The target was a DUF2835 family protein from Pokkaliibacter.

Target sequence: MFRDGQYGLTTFSIAGEDAVNVVEYRFSLNIPQDELMRMYRGQARFLRVRTDSGIVLQLGVDKLRPLVGHSGIQGRFVLRTDMNNGFISLLRE

Starting binder: SDYELRFVVDMVLAETKEEAERKAEEAKREAEKEYPDYEARIEPLDVVVGGKGKYRYSIILYPRPPQ

Every structure and outcome below was computed, and none was measured at the bench.

The first mutant was Val49→Gly/Ile60→Phe. Binder Val49 had paired its backbone with target Gln58 and packed against Leu59 and Phe87, while strand residue Ile60 lay against target Arg48. Engineered into the starting binder, these changes greatly loosened predicted binding. No reliable pose emerged. Glycine probably left a hydrophobic patch uncovered, though the bulkier Phe60 may have contributed.

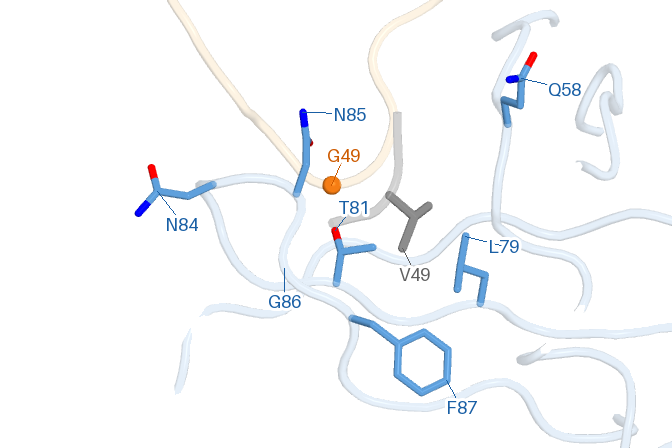
Val49→Gly overlaid on the earlier pose near target Gln58 and Phe87, with the old side chain gray, the new one orange and target residues blue. Dashes in these pictures mark polar contacts in a single prediction; the text counts only contacts that most of the models share.

Glu43→Ala/Asp46→Gln changed a strand residue that grazed target Arg48 and a loop residue that touched target Ile55 and Val56, hydrogen-bonding to the latter's backbone. Following these changes, predicted binding was reduced. Ala43 still grazed Arg48, and Gln46 kept the hydrogen bonds but no longer packed on Val56. The shorter aspartate may have fitted this strand edge better.

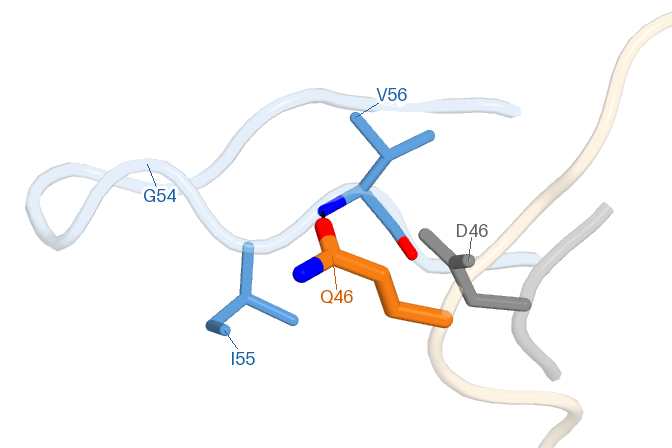
Asp46→Gln beside target Gly54, Ile55 and Val56.

Val8→Phe/Gly50→Thr altered two binder loops. Val8 had rested on target Phe46 and paired its backbone with Arg45, and Gly50 had paired with target Asn85. Introducing the changes decreased predicted affinity. The complex could not be modelled with confidence. Either the ring was perhaps too large, or threonine resisted a backbone shape that glycine allowed.

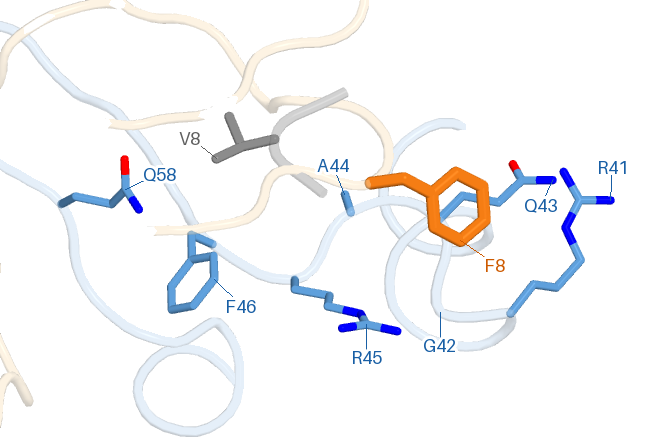
Val8→Phe overlaid on the earlier pose near target Arg45 and Phe46.

In Met11→Leu/Asp46→Asn, the old strand methionine had packed on target Phe46, and the aspartate on target Ile55 and Val56. This mutant was predicted to be a much poorer binder than the working design. Its pose was uncertain, so contacts could not explain why such conservative changes cost so much.

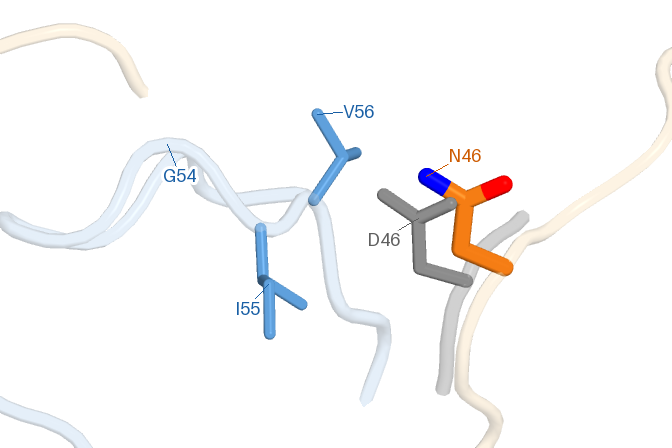
Asp46→Asn near target Ile55 and Val56.

Glu4→Gln/Phe7→Asn changed the binder's N-terminal loop, where Glu4 had paired its backbone with target Arg48 and Phe7 had only brushed target Arg38 and Gln43. Relative to the working design, the mutant was a better predicted binder, and it was carried forward. Gln4 kept the pairing and added packing and a hydrogen bond with Arg48. Asn7 made no lasting contact. Binder Arg6 settled against target Glu35 and Arg38, while Val8 lost its backbone bond to target Arg45. Exchanging an underused ring for a polar group may have helped the loop settle, but the changes were not separated.

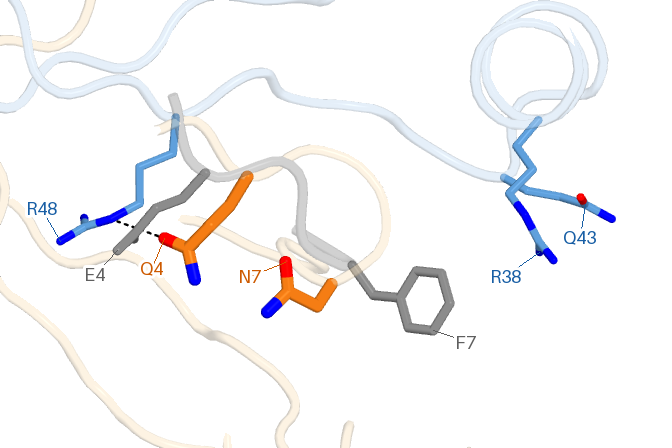
Glu4→Gln/Phe7→Asn with target Arg38, Gln43 and Arg48.

Met11→Gln/Val48→Ala replaced the methionine on target Phe46 and a loop valine that scarcely reached target Gln58 and Asn85. Engineered into the working design, the pair tightened predicted binding, and this mutant became the new working design. Gln11 still packed on Phe46 and now hydrogen-bonded to Gln58, while Ala48 remained peripheral. Binder Asp10 gained a salt bridge to target Arg45, and binder Val49 packed on Gln58, although Leu45 left target Arg48. Glutamine plausibly suited a site with both aromatic and polar neighbors, though Ala48 may have shared the credit.

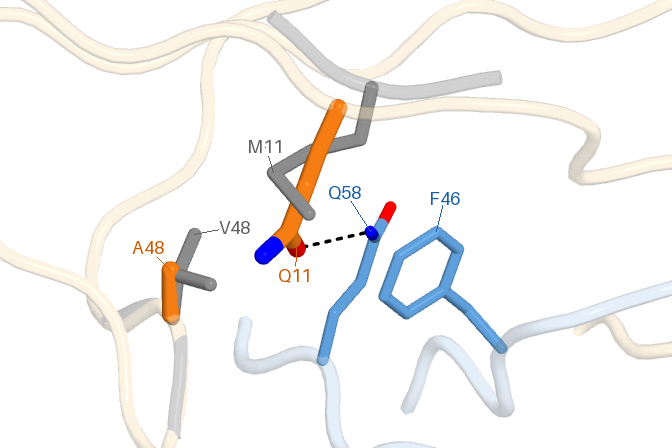
Met11→Gln/Val48→Ala with target Phe46 and Gln58.

Gln4→Glu/Leu45→Ile reverted the residue bonded to target Arg48 and changed a loop leucine lying across target Val56, Leu57 and Gln58. Following these changes, predicted binding was essentially unaltered, and the working design was kept. Glu4 retained only its backbone pairing, and Ile45 packed only on Gln58, while binder Val49 shifted toward target Leu57. The lost side-chain contacts were apparently dispensable.

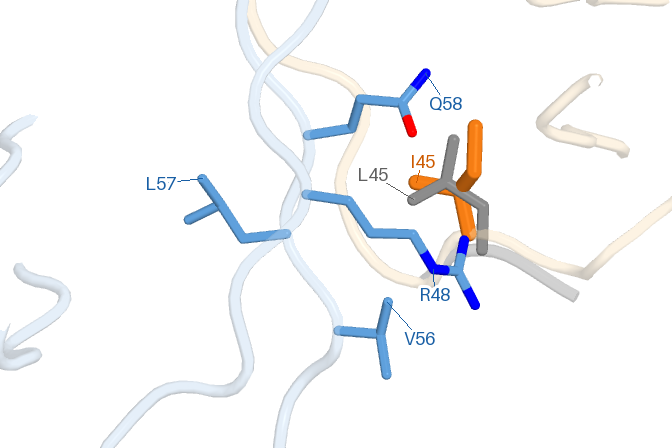
Leu45→Ile beside target Arg48, Val56, Leu57 and Gln58.

Val8→Glu/Asp10→Ala replaced a valine packed on target Phe46 and Arg48 and the strand aspartate bridged to target Arg45. Introducing the pair sharply decreased predicted affinity. No dependable pose was found. A charge against the aromatic ring and the removal of a salt bridge were both plausible causes.

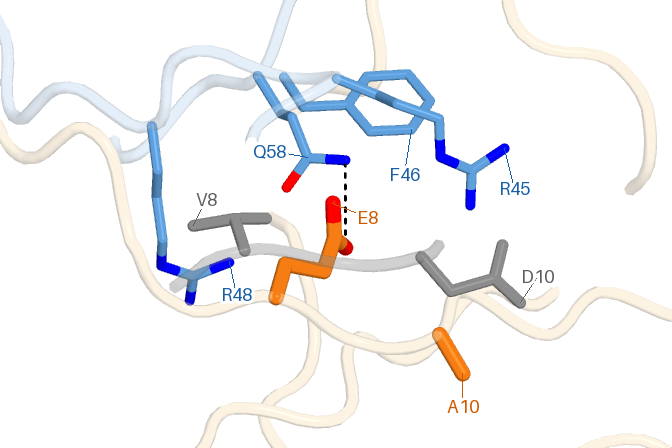
Val8→Glu/Asp10→Ala near target Arg45, Phe46 and Arg48.

In Leu5→Gln/Glu43→Phe, the old loop leucine had nestled among target Ile31, Glu35, Met39 and Leu47, and the glutamate had by now formed a salt bridge with target Arg48. The mutant was predicted to bind far more poorly than the working design. Its placement was unresolved. A polar amide probably suited the largely hydrophobic Leu5 site badly, though Phe43 also removed a charge pair.

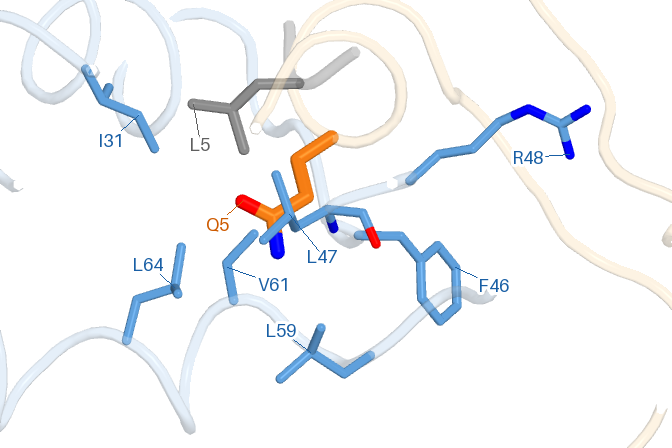
Leu5→Gln overlaid on the earlier pose near target Ile31, Phe46 and Leu47.

Arg6→Gln/Ala48→Glu changed a loop arginine pressed against the like-charged target Arg38 and the alanine skimming target Gln58 and Asn85. Relative to the working design, this made a much poorer predicted binder. Gln6 packed on target Glu35 and Arg38, and Glu48 packed on and hydrogen-bonded to Gln58. However, binder Gln11 lost its bond to Gln58, Gln4 a bond to target Arg48, and Asp10 its bridge to target Arg45. Glu48 may have competed for Gln58 and unsettled the surrounding polar network.

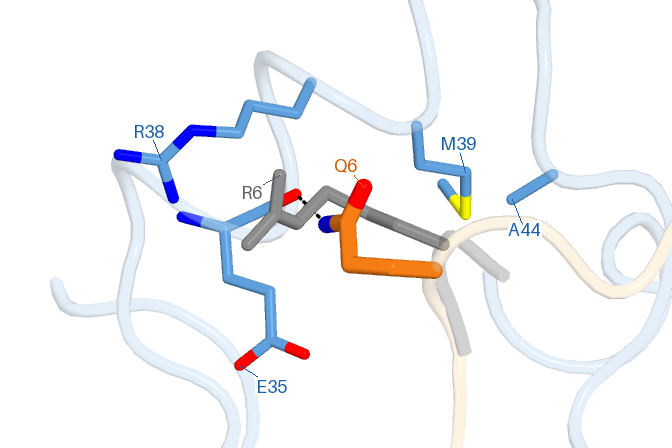
Arg6→Gln near target Glu35 and Arg38.

Glu34→Thr/Gly51→Glu involved a helix residue with no stable target contact and a loop glycine at the fringe of target Asn84 and Asn85. Engineered into the working design, the changes roughly preserved predicted binding and were not kept. Neither new side chain engaged the target appreciably, which probably explained the tolerance despite small contact shifts elsewhere.

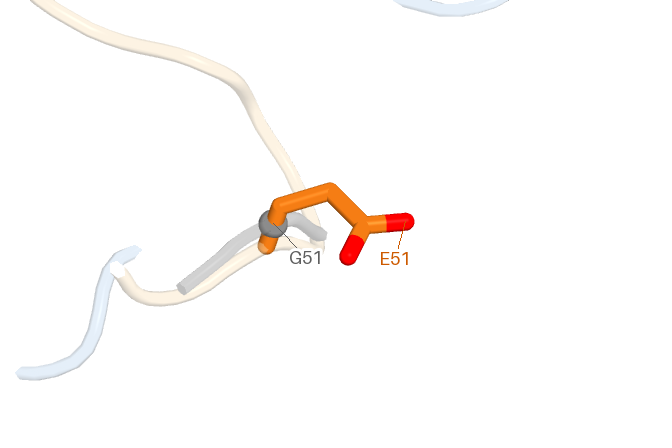
Gly51→Glu, with no target residue close enough to be drawn.

Glu43→Thr/Val49→Leu replaced the salt-bridge partner of target Arg48 and the valine on target Gln58, Leu59 and Phe87. Following these changes, predicted binding was reduced. Thr43 merely packed on Arg48. Leu49 kept the backbone pairing and reached target Leu79 and Thr81, but binder Asp10 lost its bridge to target Arg45. Leucine's shape may have shifted the binder enough to outweigh the added packing.

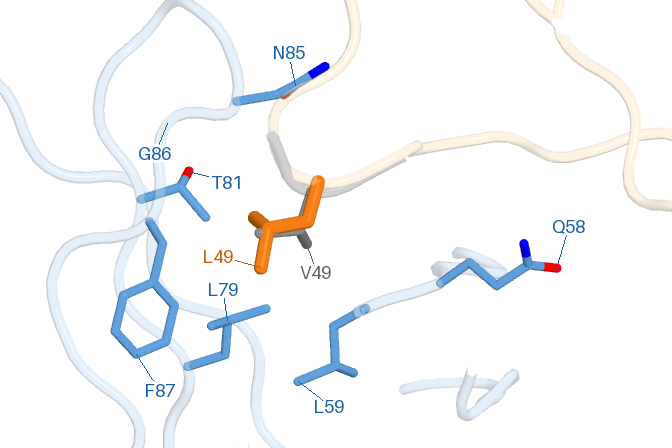
Val49→Leu among target Leu59, Leu79, Thr81 and Phe87.

Gln4→Tyr/Ile60→Glu changed two residues that packed on target Arg48, with Gln4 also hydrogen-bonding to it. Introducing them decreased predicted affinity. Tyr4 lost the backbone pairing and only grazed target Leu47 and Arg48. Glu60 formed a salt bridge with Arg48, but binder Glu43 lost its own. The new acid seemed to trade one bridge for another while packing was sacrificed.

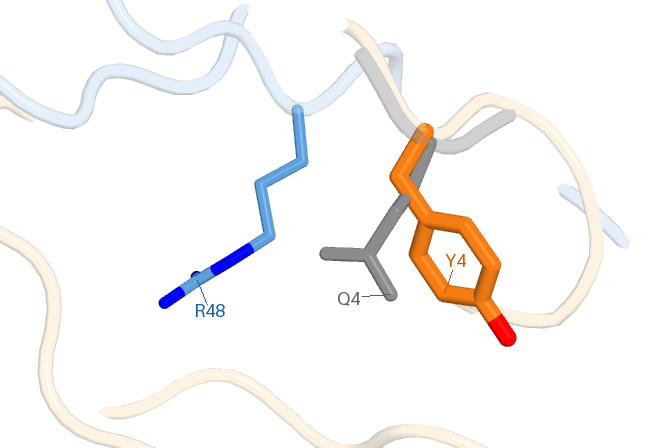
Gln4→Tyr beside target Arg48.

Glu43→Lys/Val49→Met again changed the acid paired with target Arg48 and the valine on target Leu59 and Phe87. The mutant was predicted to be about on par with the working design, which was retained. Lys43 packed on Arg48, so the salt bridge appeared dispensable. Met49 kept its backbone bond to target Gln58 and touched Leu59, Leu79, Thr81 and Asn85. Its flexible chain may have fitted more easily than leucine's.

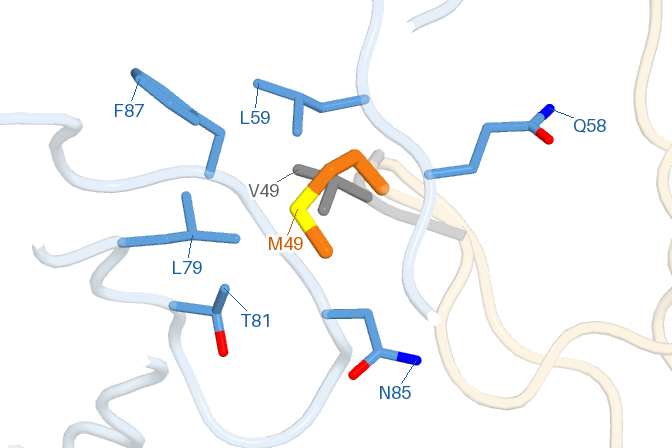
Val49→Met among target Leu59, Leu79, Thr81 and Asn85.

In Tyr3→Phe/Leu45→Met, the old loop tyrosine had packed on target Leu29, Asn30, Ile31, Leu47 and Val49 and hydrogen-bonded to the Asn30 backbone. Leu45 had covered target Val56 through Gln58. Relative to the working design, the mutant was a roughly equivalent predicted binder and was set aside. Phe3 packed on target Arg48 and Val49, Met45 packed only on Gln58, and binder Asp2 and Gln4 lost their backbone pairing. The contacts did not explain why these losses cost so little.

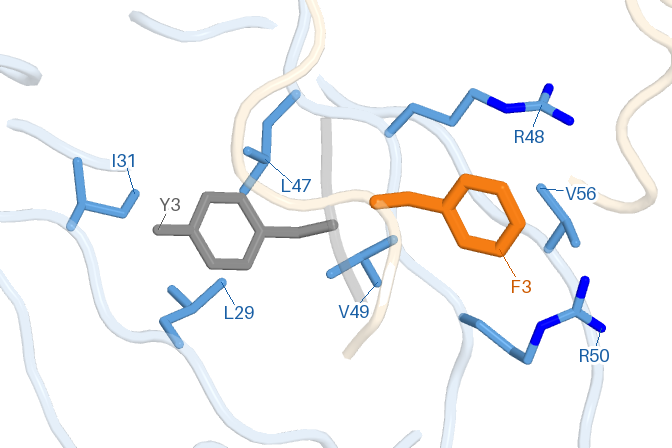
Tyr3→Phe near target Leu29, Ile31, Arg48 and Val49.

Glu43→Lys/Val49→Asp revisited the residues that bridged to target Arg48 and packed on target Leu59 and Phe87. Engineered into the working design, the pair greatly loosened predicted binding. No convincing pose remained. Because Lys43 had been tolerated alongside Met49, the comparison pointed to Asp49, probably through the cost of burying a carboxylate against hydrophobic residues.

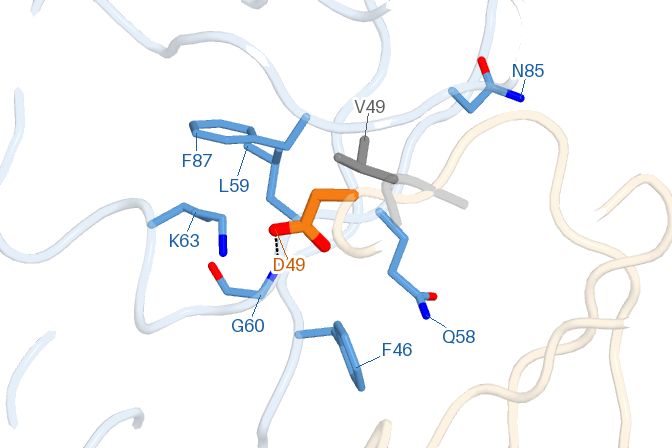
Val49→Asp near target Gln58, Leu59 and Phe87.

Asp2→Ile/Asp46→Ile replaced two loop aspartates. Asp2 had packed on target Arg50, with a salt bridge and backbone pairing, and Asp46 had gripped target Ile55 and Val56. Following these changes, predicted binding was greatly reduced. Ile2 kept only the backbone pairing, while Ile46 lost its hydrogen bonds and hardly reached Val56. Binder Asp10 also lost its bridge to target Arg45. Both sites seemed to depend on polar interactions that isoleucine could not sustain.

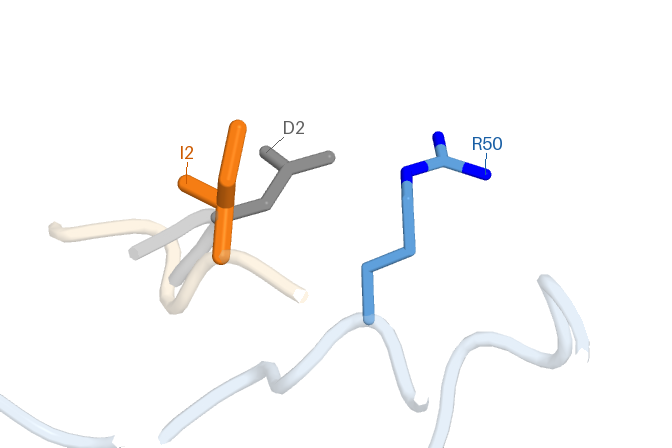
Asp2→Ile beside target Arg50.

Asp2→Met/Ser58→Glu changed the partner of target Arg50 and a strand serine hydrogen-bonded to target Arg48 and Gln58. Introducing the pair sharply decreased predicted affinity. The model gave no trustworthy pose. Methionine could not form the salt bridge, and glutamate may have crowded the serine's site.

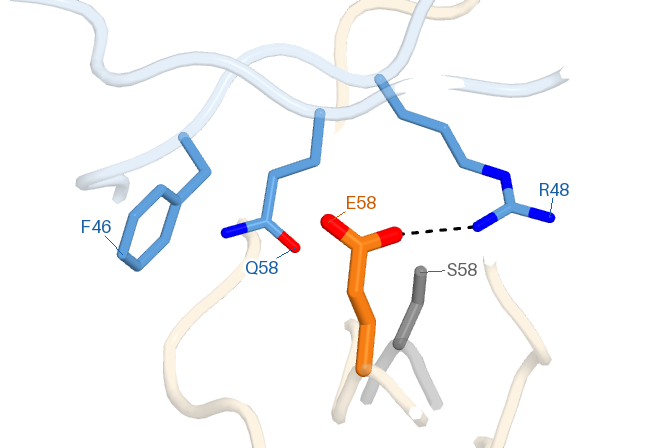
Ser58→Glu near target Phe46, Arg48 and Gln58.

The best design overall carried Glu4→Gln/Phe7→Asn/Met11→Gln/Val48→Ala. It was predicted to bind far better than the starting binder, with a confidently modelled interface.

Final binder: SDYQLRNVVDQVLAETKEEAERKAEEAKREAEKEYPDYEARIEPLDVAVGGKGKYRYSIILYPRPPQ

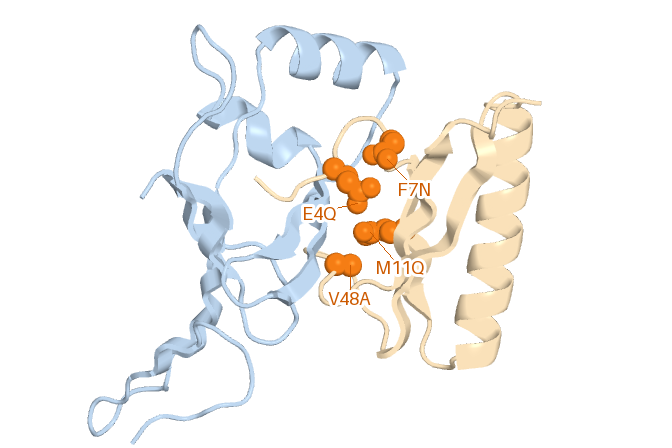
The final complex, with the target pale blue, the binder pale orange and the side chains that differ from the start as orange spheres.

The predictions favored a binder that paired its backbone with exposed target strands: binder residues 46, 47 and 49 along target Val56 to Gln58, with Gly50 on Asn85, and binder residues 2 and 4 along target Arg48 to Arg50. The N-terminal pairing appeared more forgiving. They also favored hydrophobic side chains at binder Leu5, against target Ile31, Met39 and Leu47, at Val8, against target Phe46, and at position 49, where valine or methionine covered target Leu59. Binder Tyr3 and Val47 added packing, although the former tolerated phenylalanine and the latter was never varied.

Around these contacts, the predictions favored binder Asp2 and Asp10 facing target Arg50 and Arg45, Asp46 at target Val56, and Gln11 and a small Ser58 bonding to target Gln58. Binder positions 34, 45 and 51 accepted the substitutions tried. The clearest thing to avoid was an acid at binder position 49. Glycine there, replacement of Leu5, Val8 or Asp46, and added acids at binder positions 48, 58 or 60 also accompanied weaker predicted binding, though each was tested only alongside another change.